Minibinder design against Schizosaccharomyces pombe protein C211.05

The binder covers a mostly helical surface of C211.05, an uncharacterized protein from Schizosaccharomyces pombe, where aromatic and aliphatic patches flank a polar middle. It is a 71-residue minibinder with two helices. All structures and binding effects described here are computed, and none is measured.

Target sequence: MADRLRSQAKLEQLQARYVGVGNAFTTKYEWMVNQHRDTLSSVVGHPPLLAYMATALGEPRVQVRKNLLEKMIMPCGPPPPSNQF

Starting binder sequence: SEEEKRRLLEAFLEHLRRKTRVFESFLEELKEQAKTDPENAEFIEEIIAWAESFLREFESLREAAERAMRQ

A model of the two together, with the target as the first chain:
Amino acid sequence: MADRLRSQAKLEQLQARYVGVGNAFTTKYEWMVNQHRDTLSSVVGHPPLLAYMATALGEPRVQVRKNLLEKMIMPCGPPPPSNQF
Amino acid sequence: SEEEKRRLLEAFLEHLRRKTRVFESFLEELKEQAKTDPENAEFIEEIIAWAESFLREFESLREAAERAMRQ
Repeated sequence: MADRLRSQAKLEQLQARYVGVGNAFTTKYEWMVNQHRDTLSSVVGHPPLLAYMATALGEPRVQVRKNLLEKMIMPCGPPPPSNQF
Repeated sequence: SEEEKRRLLEAFLEHLRRKTRVFESFLEELKEQAKTDPENAEFIEEIIAWAESFLREFESLREAAERAMRQ
């Protein structure tokens, strides 16, 4: 929550200060988020791949899936320490 | 099957290599922009920090996928 609010406030500050440049930065930020979500969704949406990854990480599949979904929802900061990937 | 596992992990590793190359190219462009636009350098550095964070996550996924290949 706090990291997401802080990131949104930071983005709004950039947009307000650099109207022409802010739109370019906003587009670059959104592009990065989309690339990250694309990568995470390819694992979440492919159960055999998720299973192989979870085994390699030493984590239950359910926990890995949960962590990836949380990162897809909140891409703008590190997750809480207990949800490390 | 071991062959299906290898195919899936190799495809994912190739996906990660593509994303990493694109982000590294993007980072280089941002670093050049920070040099040529000192008035906006602090804000460009914040975008650089975000890009580096995503790269670390891609590297983490790559390491896990490589480990899975060895098992």

The starting design is the first lead. Each round makes substitutions in the current lead, and they carry forward only where stated.

Round 1 makes F23H+W50R. Binder Phe23 rests on target Trp31, Met32 and Gln35, and binder Trp50 on target Tyr29, Met32, Cys76 and Gly77. The pair is predicted to impair binding. His23 loses target Trp31, while Arg50 gives up target Met32 and hydrogen-bonds to the backbone of Pro75 through Gly77. Those bonds may not repay the lost hydrophobic packing.

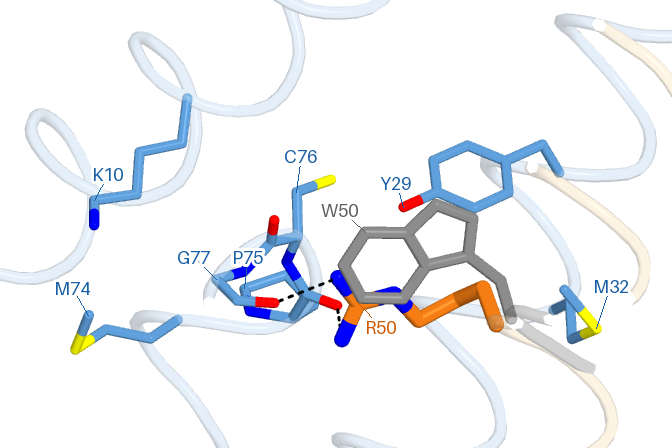
W50R is shown near target Tyr29, Met32 and Cys76, with the old side chain gray, the new one orange and target residues blue. In every panel, a dashed line is a polar contact in that particular model; the description keeps to bonds found in a majority of the models.

Round 2, F23L+F26G, again replaces binder Phe23, along with Phe26, which lies against target Lys28, Trp31 and Met32. The predicted effect is neutral. Leu23 keeps only target Met32, and Gly26 just grazes target Lys28. Both rings appear dispensable, though the contacts do not explain why so much packing can be spared.

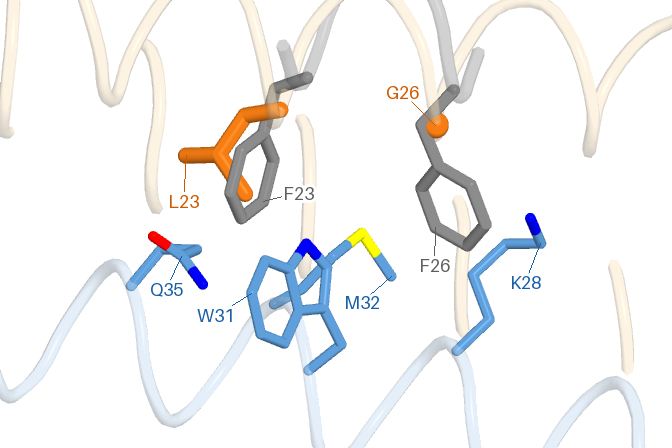
F23L+F26G is shown with target Lys28, Trp31, Met32 and Gln35.

In round 3, L8N+F43R replaces the binder side chains touching target His46 and Tyr18, respectively. Predicted binding is about the same. Asn8 still meets target His46, and Arg43 lies on target Phe25 and hydrogen-bonds to Ser82, suggesting that both positions can accept polar groups.

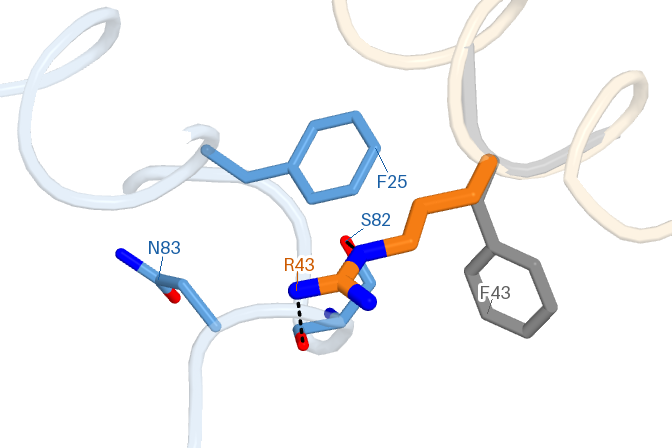
F43R is shown with target Phe25 and Ser82, the old binder overlaid on the new pose.

Round 4 tries L9Y+F43W. Binder Leu9 only brushes target Leu49 and Tyr52, and binder Phe43 touches target Tyr18. The variant is a far poorer predicted binder, with no reliable placement on the target. The larger rings may not fit, but there are no dependable contacts to show which is responsible.

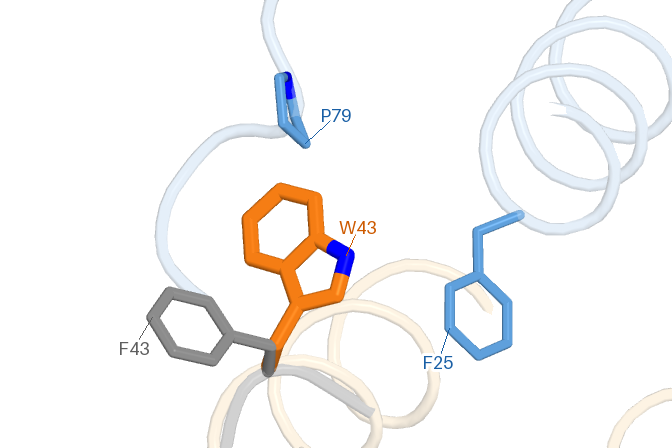
F43W is shown with target Phe25 and Pro79, the old binder overlaid on the new pose.

Round 5 combines F12H+K19H+A65Y. Binder Phe12 sits among target Thr39, Val43, Leu49 and Met53. Binder Lys19 hydrogen-bonds to target Gln35 and forms a salt bridge with Asp38, while binder Ala65 scarcely reaches target Met53. The combination is predicted to be strongly deleterious, and the binding pose becomes uncertain. A polar histidine in the largely hydrophobic site of Phe12 is one plausible cause, though either other substitution could contribute.

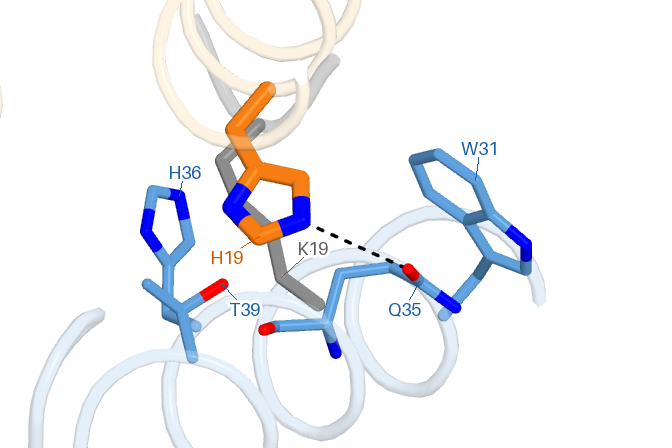
K19H is shown with target Trp31, Gln35 and Thr39, the old binder overlaid on the new pose.

Round 6 makes F58L+Q71V. Binder Phe58 lies against target His36 and Thr39, and the binder's terminal Gln71 skims target Thr55 and Ala56. By the model, this variant is less likely to bind. Leu58 hardly reaches target Thr39, Val71 makes no lasting contact, and nearby binder Phe54 loses target Met32 and Pro75. The ring at position 58 probably fills space that leucine cannot and supports its neighbors.

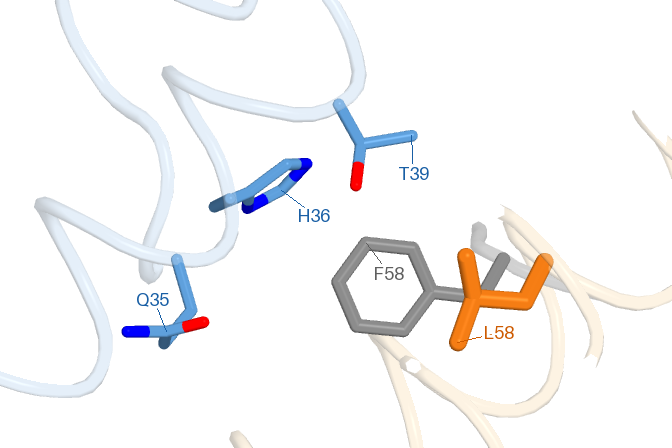
F58L is shown with target Gln35, His36 and Thr39.

Round 7, I47M+L61F, changes binder Ile47, which touches target Phe25, and binder Leu61, in faint contact with target Thr39, Leu40 and Met53. The pair is predicted to be neutral. Met47 extends to target Tyr29 and Met32, and Phe61 settles against target Thr39, Leu40, Met53 and Leu68. Losses elsewhere may offset this, including the contact of binder Phe58 with target His36.

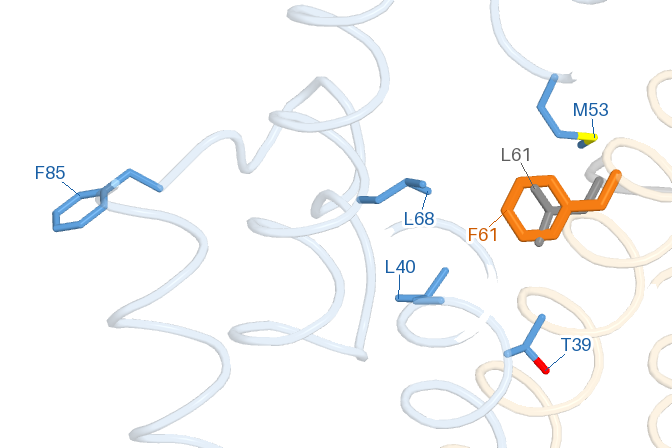
L61F is shown with target Thr39, Leu40, Met53 and Leu68.

Round 8 tries F43L+E57Q. Binder Phe43 touches target Tyr18, and binder Glu57 hydrogen-bonds to target His36. Predicted binding hardly changes. Leu43 meets target Tyr18 and Phe25, while Gln57 leaves target His36 for Lys71 and Phe85, bonding to the latter's backbone. This looks like an even trade.

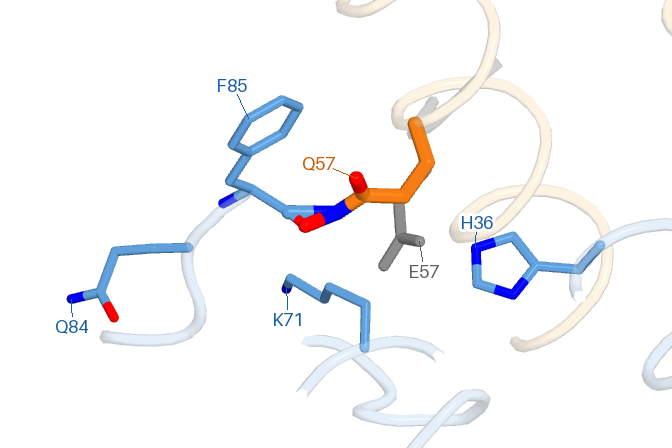
E57Q is shown with target His36, Lys71 and Phe85.

In round 9, F43H+W50T replaces binder Phe43, on target Tyr18, and binder Trp50, on target Tyr29, Met32, Cys76 and Gly77. The pair is predicted to improve binding and becomes the current lead. His43 rests on target Phe25, and the much smaller Thr50 retains target Tyr29, Met32 and Cys76. A compact, uncharged residue may suit this site, keeping the methionine contact that arginine loses, but neither substitution is tested alone.

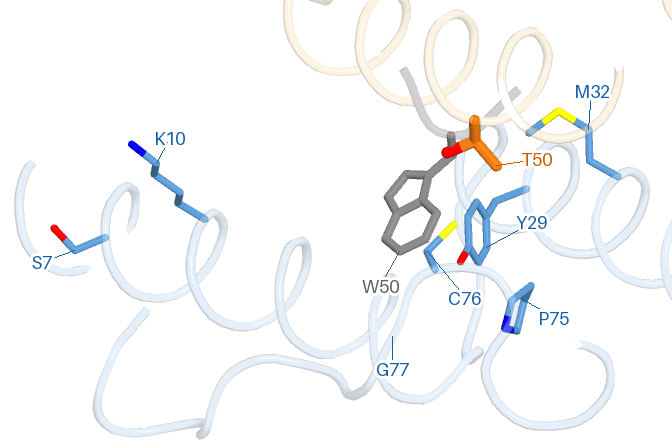
W50T is shown with target Tyr29, Met32 and Cys76.

Round 10 makes Q33D+S60T. Binder Gln33 lightly touches target Phe25 and Lys28, and binder Ser60 has no consistent partner. The predicted effect is neutral. Asp33 forms a salt bridge with target Arg17 and a hydrogen bond with Tyr18, and Thr60 reaches target Phe85. These gains may be canceled as binder Phe26 and Ile44 lose target Trp31 and Phe25, respectively.

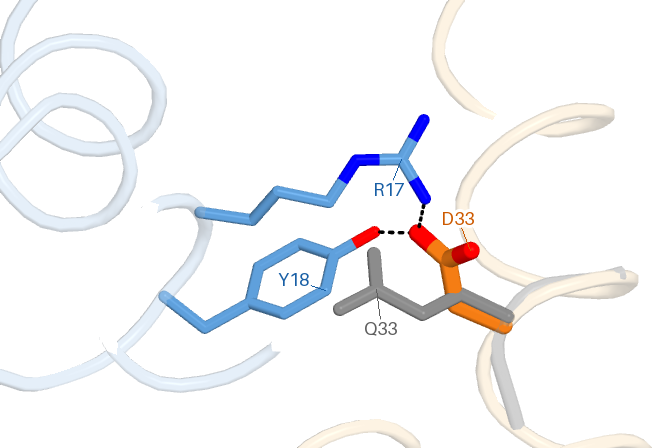
Q33D is shown with target Arg17 and Tyr18, the old binder overlaid on the new pose.

Round 11 tries L8I+E57D. In the current lead, Leu8 grazes target Pro48, Leu49 and Tyr52, while binder Glu57 hydrogen-bonds to target His36 and touches Lys71. The variant is a better predicted binder, and both substitutions carry forward. Ile8 fits against target His46, Leu49 and Tyr52. Asp57 keeps the hydrogen bond, adds a salt bridge with target Lys71 and touches Phe85. The shorter acid seems well placed to serve both polar partners, although closer packing at position 8 could also explain the gain.

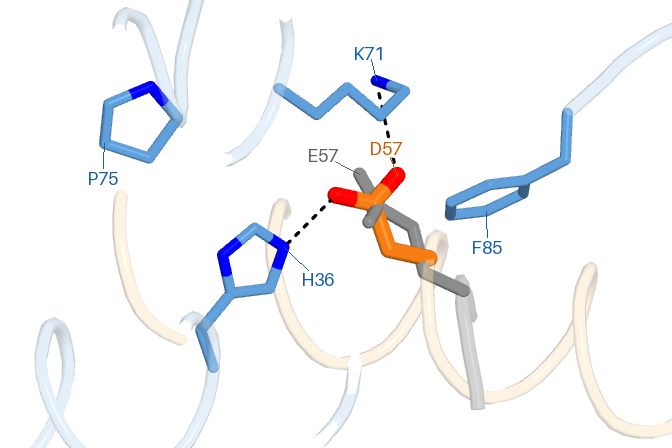
E57D is shown with target His36, Lys71 and Phe85.

Round 12, D57F+F58Q, replaces that binder aspartate, paired with target His36 and Lys71, and binder Phe58, on target His36 and Thr39. The predicted effect is strongly negative. Phe57 touches target His36, Leu40 and Lys71 but makes neither the hydrogen bond nor the salt bridge, and Gln58 finds no stable partner. Reversing the polar and aromatic pattern probably mismatches this part of the target.

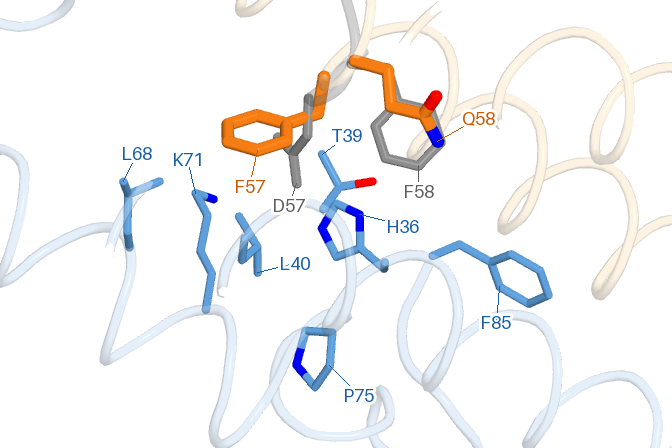
D57F+F58Q is shown with target His36, Thr39, Leu40 and Lys71.

Round 13 combines I8L+F23H+H43F. Binder Ile8 contacts target His46, Leu49 and Tyr52, binder Phe23 contacts target Trp31, Met32 and Gln35, and binder His43 has no persistent contact in this lead. The set is predicted to be deleterious. Leu8 trades target His46 for Pro48, His23 loses target Trp31, and Phe43 meets target Phe25. Undoing earlier substitutions may cost something. So may polarity at position 23, since leucine there also loses the tryptophan contact yet appears in a neutral variant.

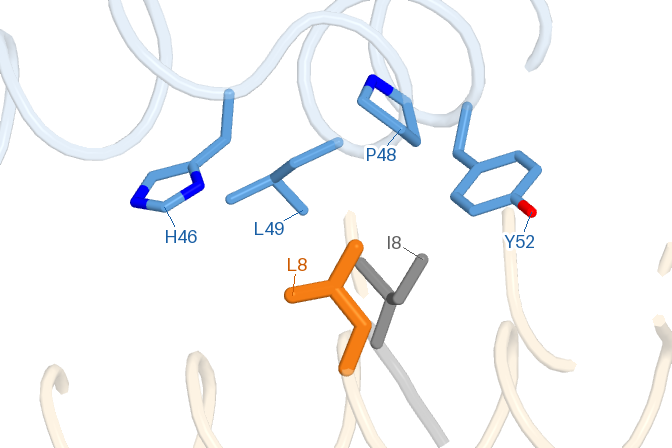
I8L is shown with target His46, Pro48, Leu49 and Tyr52.

Round 14 makes K19Q+N40M. Binder Lys19 hydrogen-bonds to target Gln35, and Asn40, in the binder's loop, touches target Phe25. By the model, binding is about as likely as before. Gln19 only skims target Gln35 and Thr39, while Met40 spreads over target Tyr18, Val21 and Phe25. Either the lysine's bond matters little or the added packing compensates.

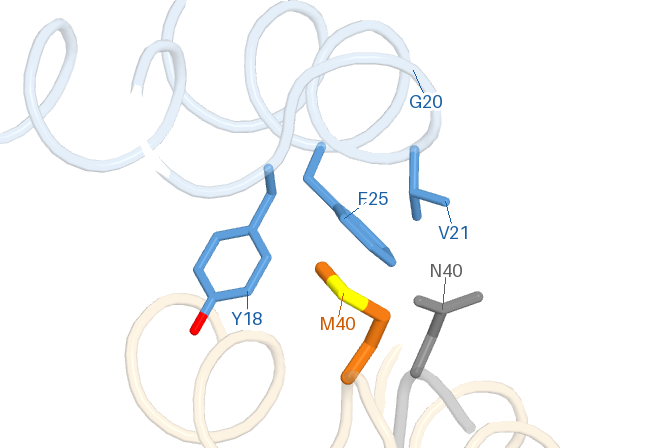
N40M is shown with target Tyr18, Val21 and Phe25.

In round 15, K19N+A68W changes the same lysine, bonded to target Gln35, and binder Ala68, which sits against target Tyr52. The pair is predicted to impair binding severely. Asn19 loses the hydrogen bond, Trp68 touches target Tyr52 and Thr55, and binder Phe12 loses target Met53. Because the bond also disappears in the neutral round 14, bulk at position 68 is the likelier cause, perhaps by shifting the helices.

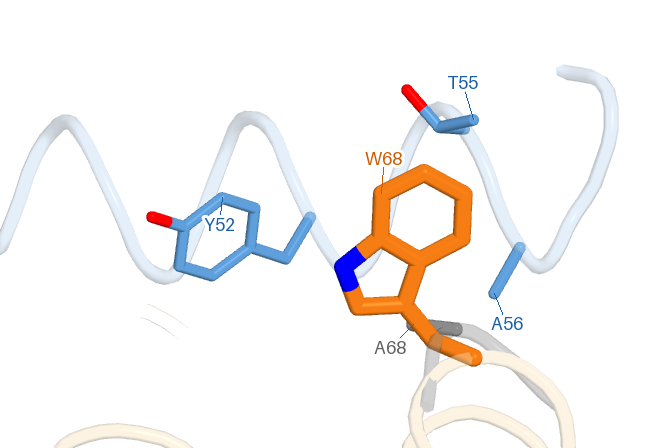
A68W is shown with target Tyr52, Thr55 and Ala56.

Round 16 tries V22I+I47M+S60T. Binder Val22 touches target Trp31, binder Ile47 target Phe25 and Met32, and binder Ser60 now target Phe85. The set is predicted to be slightly beneficial and becomes the current lead. Ile22 and Thr60 keep the same partners, Met47 adds target Lys28, and binder Ala64 gains target Met53. Somewhat fuller packing may account for this. I47M and S60T each also appear in neutral pairs, and no single substitution can be credited.

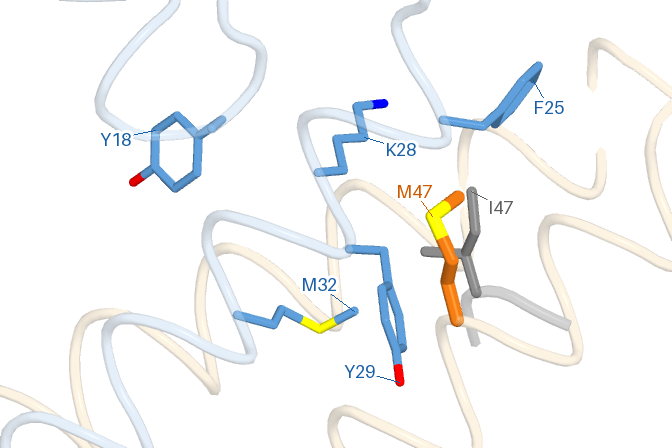
I47M is shown with target Phe25, Lys28 and Met32.

This lead, L8I+V22I+F43H+I47M+W50T+E57D+S60T, is the best design overall. It is a far better predicted binder than the start, with a confidently modelled interface.

Final binder sequence: SEEEKRRILEAFLEHLRRKTRIFESFLEELKEQAKTDPENAEHIEEMIATAESFLRDFETLREAAERAMRQ

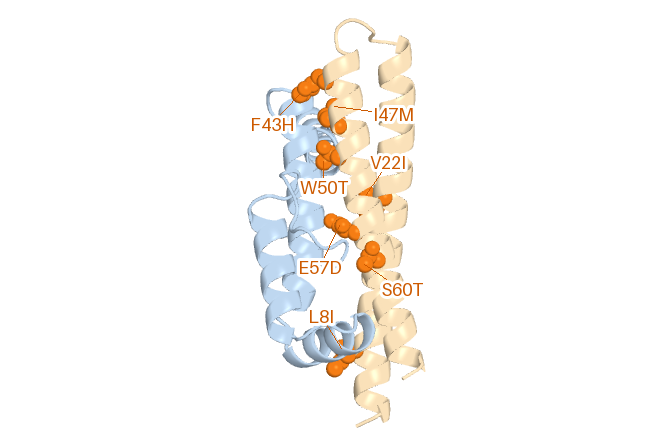
The final complex is shown with the target pale blue, the binder pale orange and side chains that differ from the start as orange spheres.

Against this target, the predictions favor an aromatic center with an acid beside it. Binder Phe12 covers target Thr39, Val43, Leu49 and Met53, while binder Phe58 and the unvaried Phe54 flank target His36. Aspartate at binder position 57 links target His36 and Lys71. Around this center, the favored binder has Ile8 against target Leu49 and Tyr52, a small Thr50 against target Tyr29, Met32 and Cys76, and His43 and Met47 on target Phe25. Position 23 appears to prefer a hydrophobic side chain, whereas the ring at 26 seems optional and position 43 accepts varied chemistry.

The predictions disfavor designs with histidine at binder position 12 or 23, arginine at 50, phenylalanine at 57, or a smaller or polar residue at 58. They also disfavor those that add bulky rings at 9, 65 or 68, or tryptophan at 43. Each preference is inferred from substitutions made in groups, and new contacts often leave predicted binding unchanged when existing ones are lost.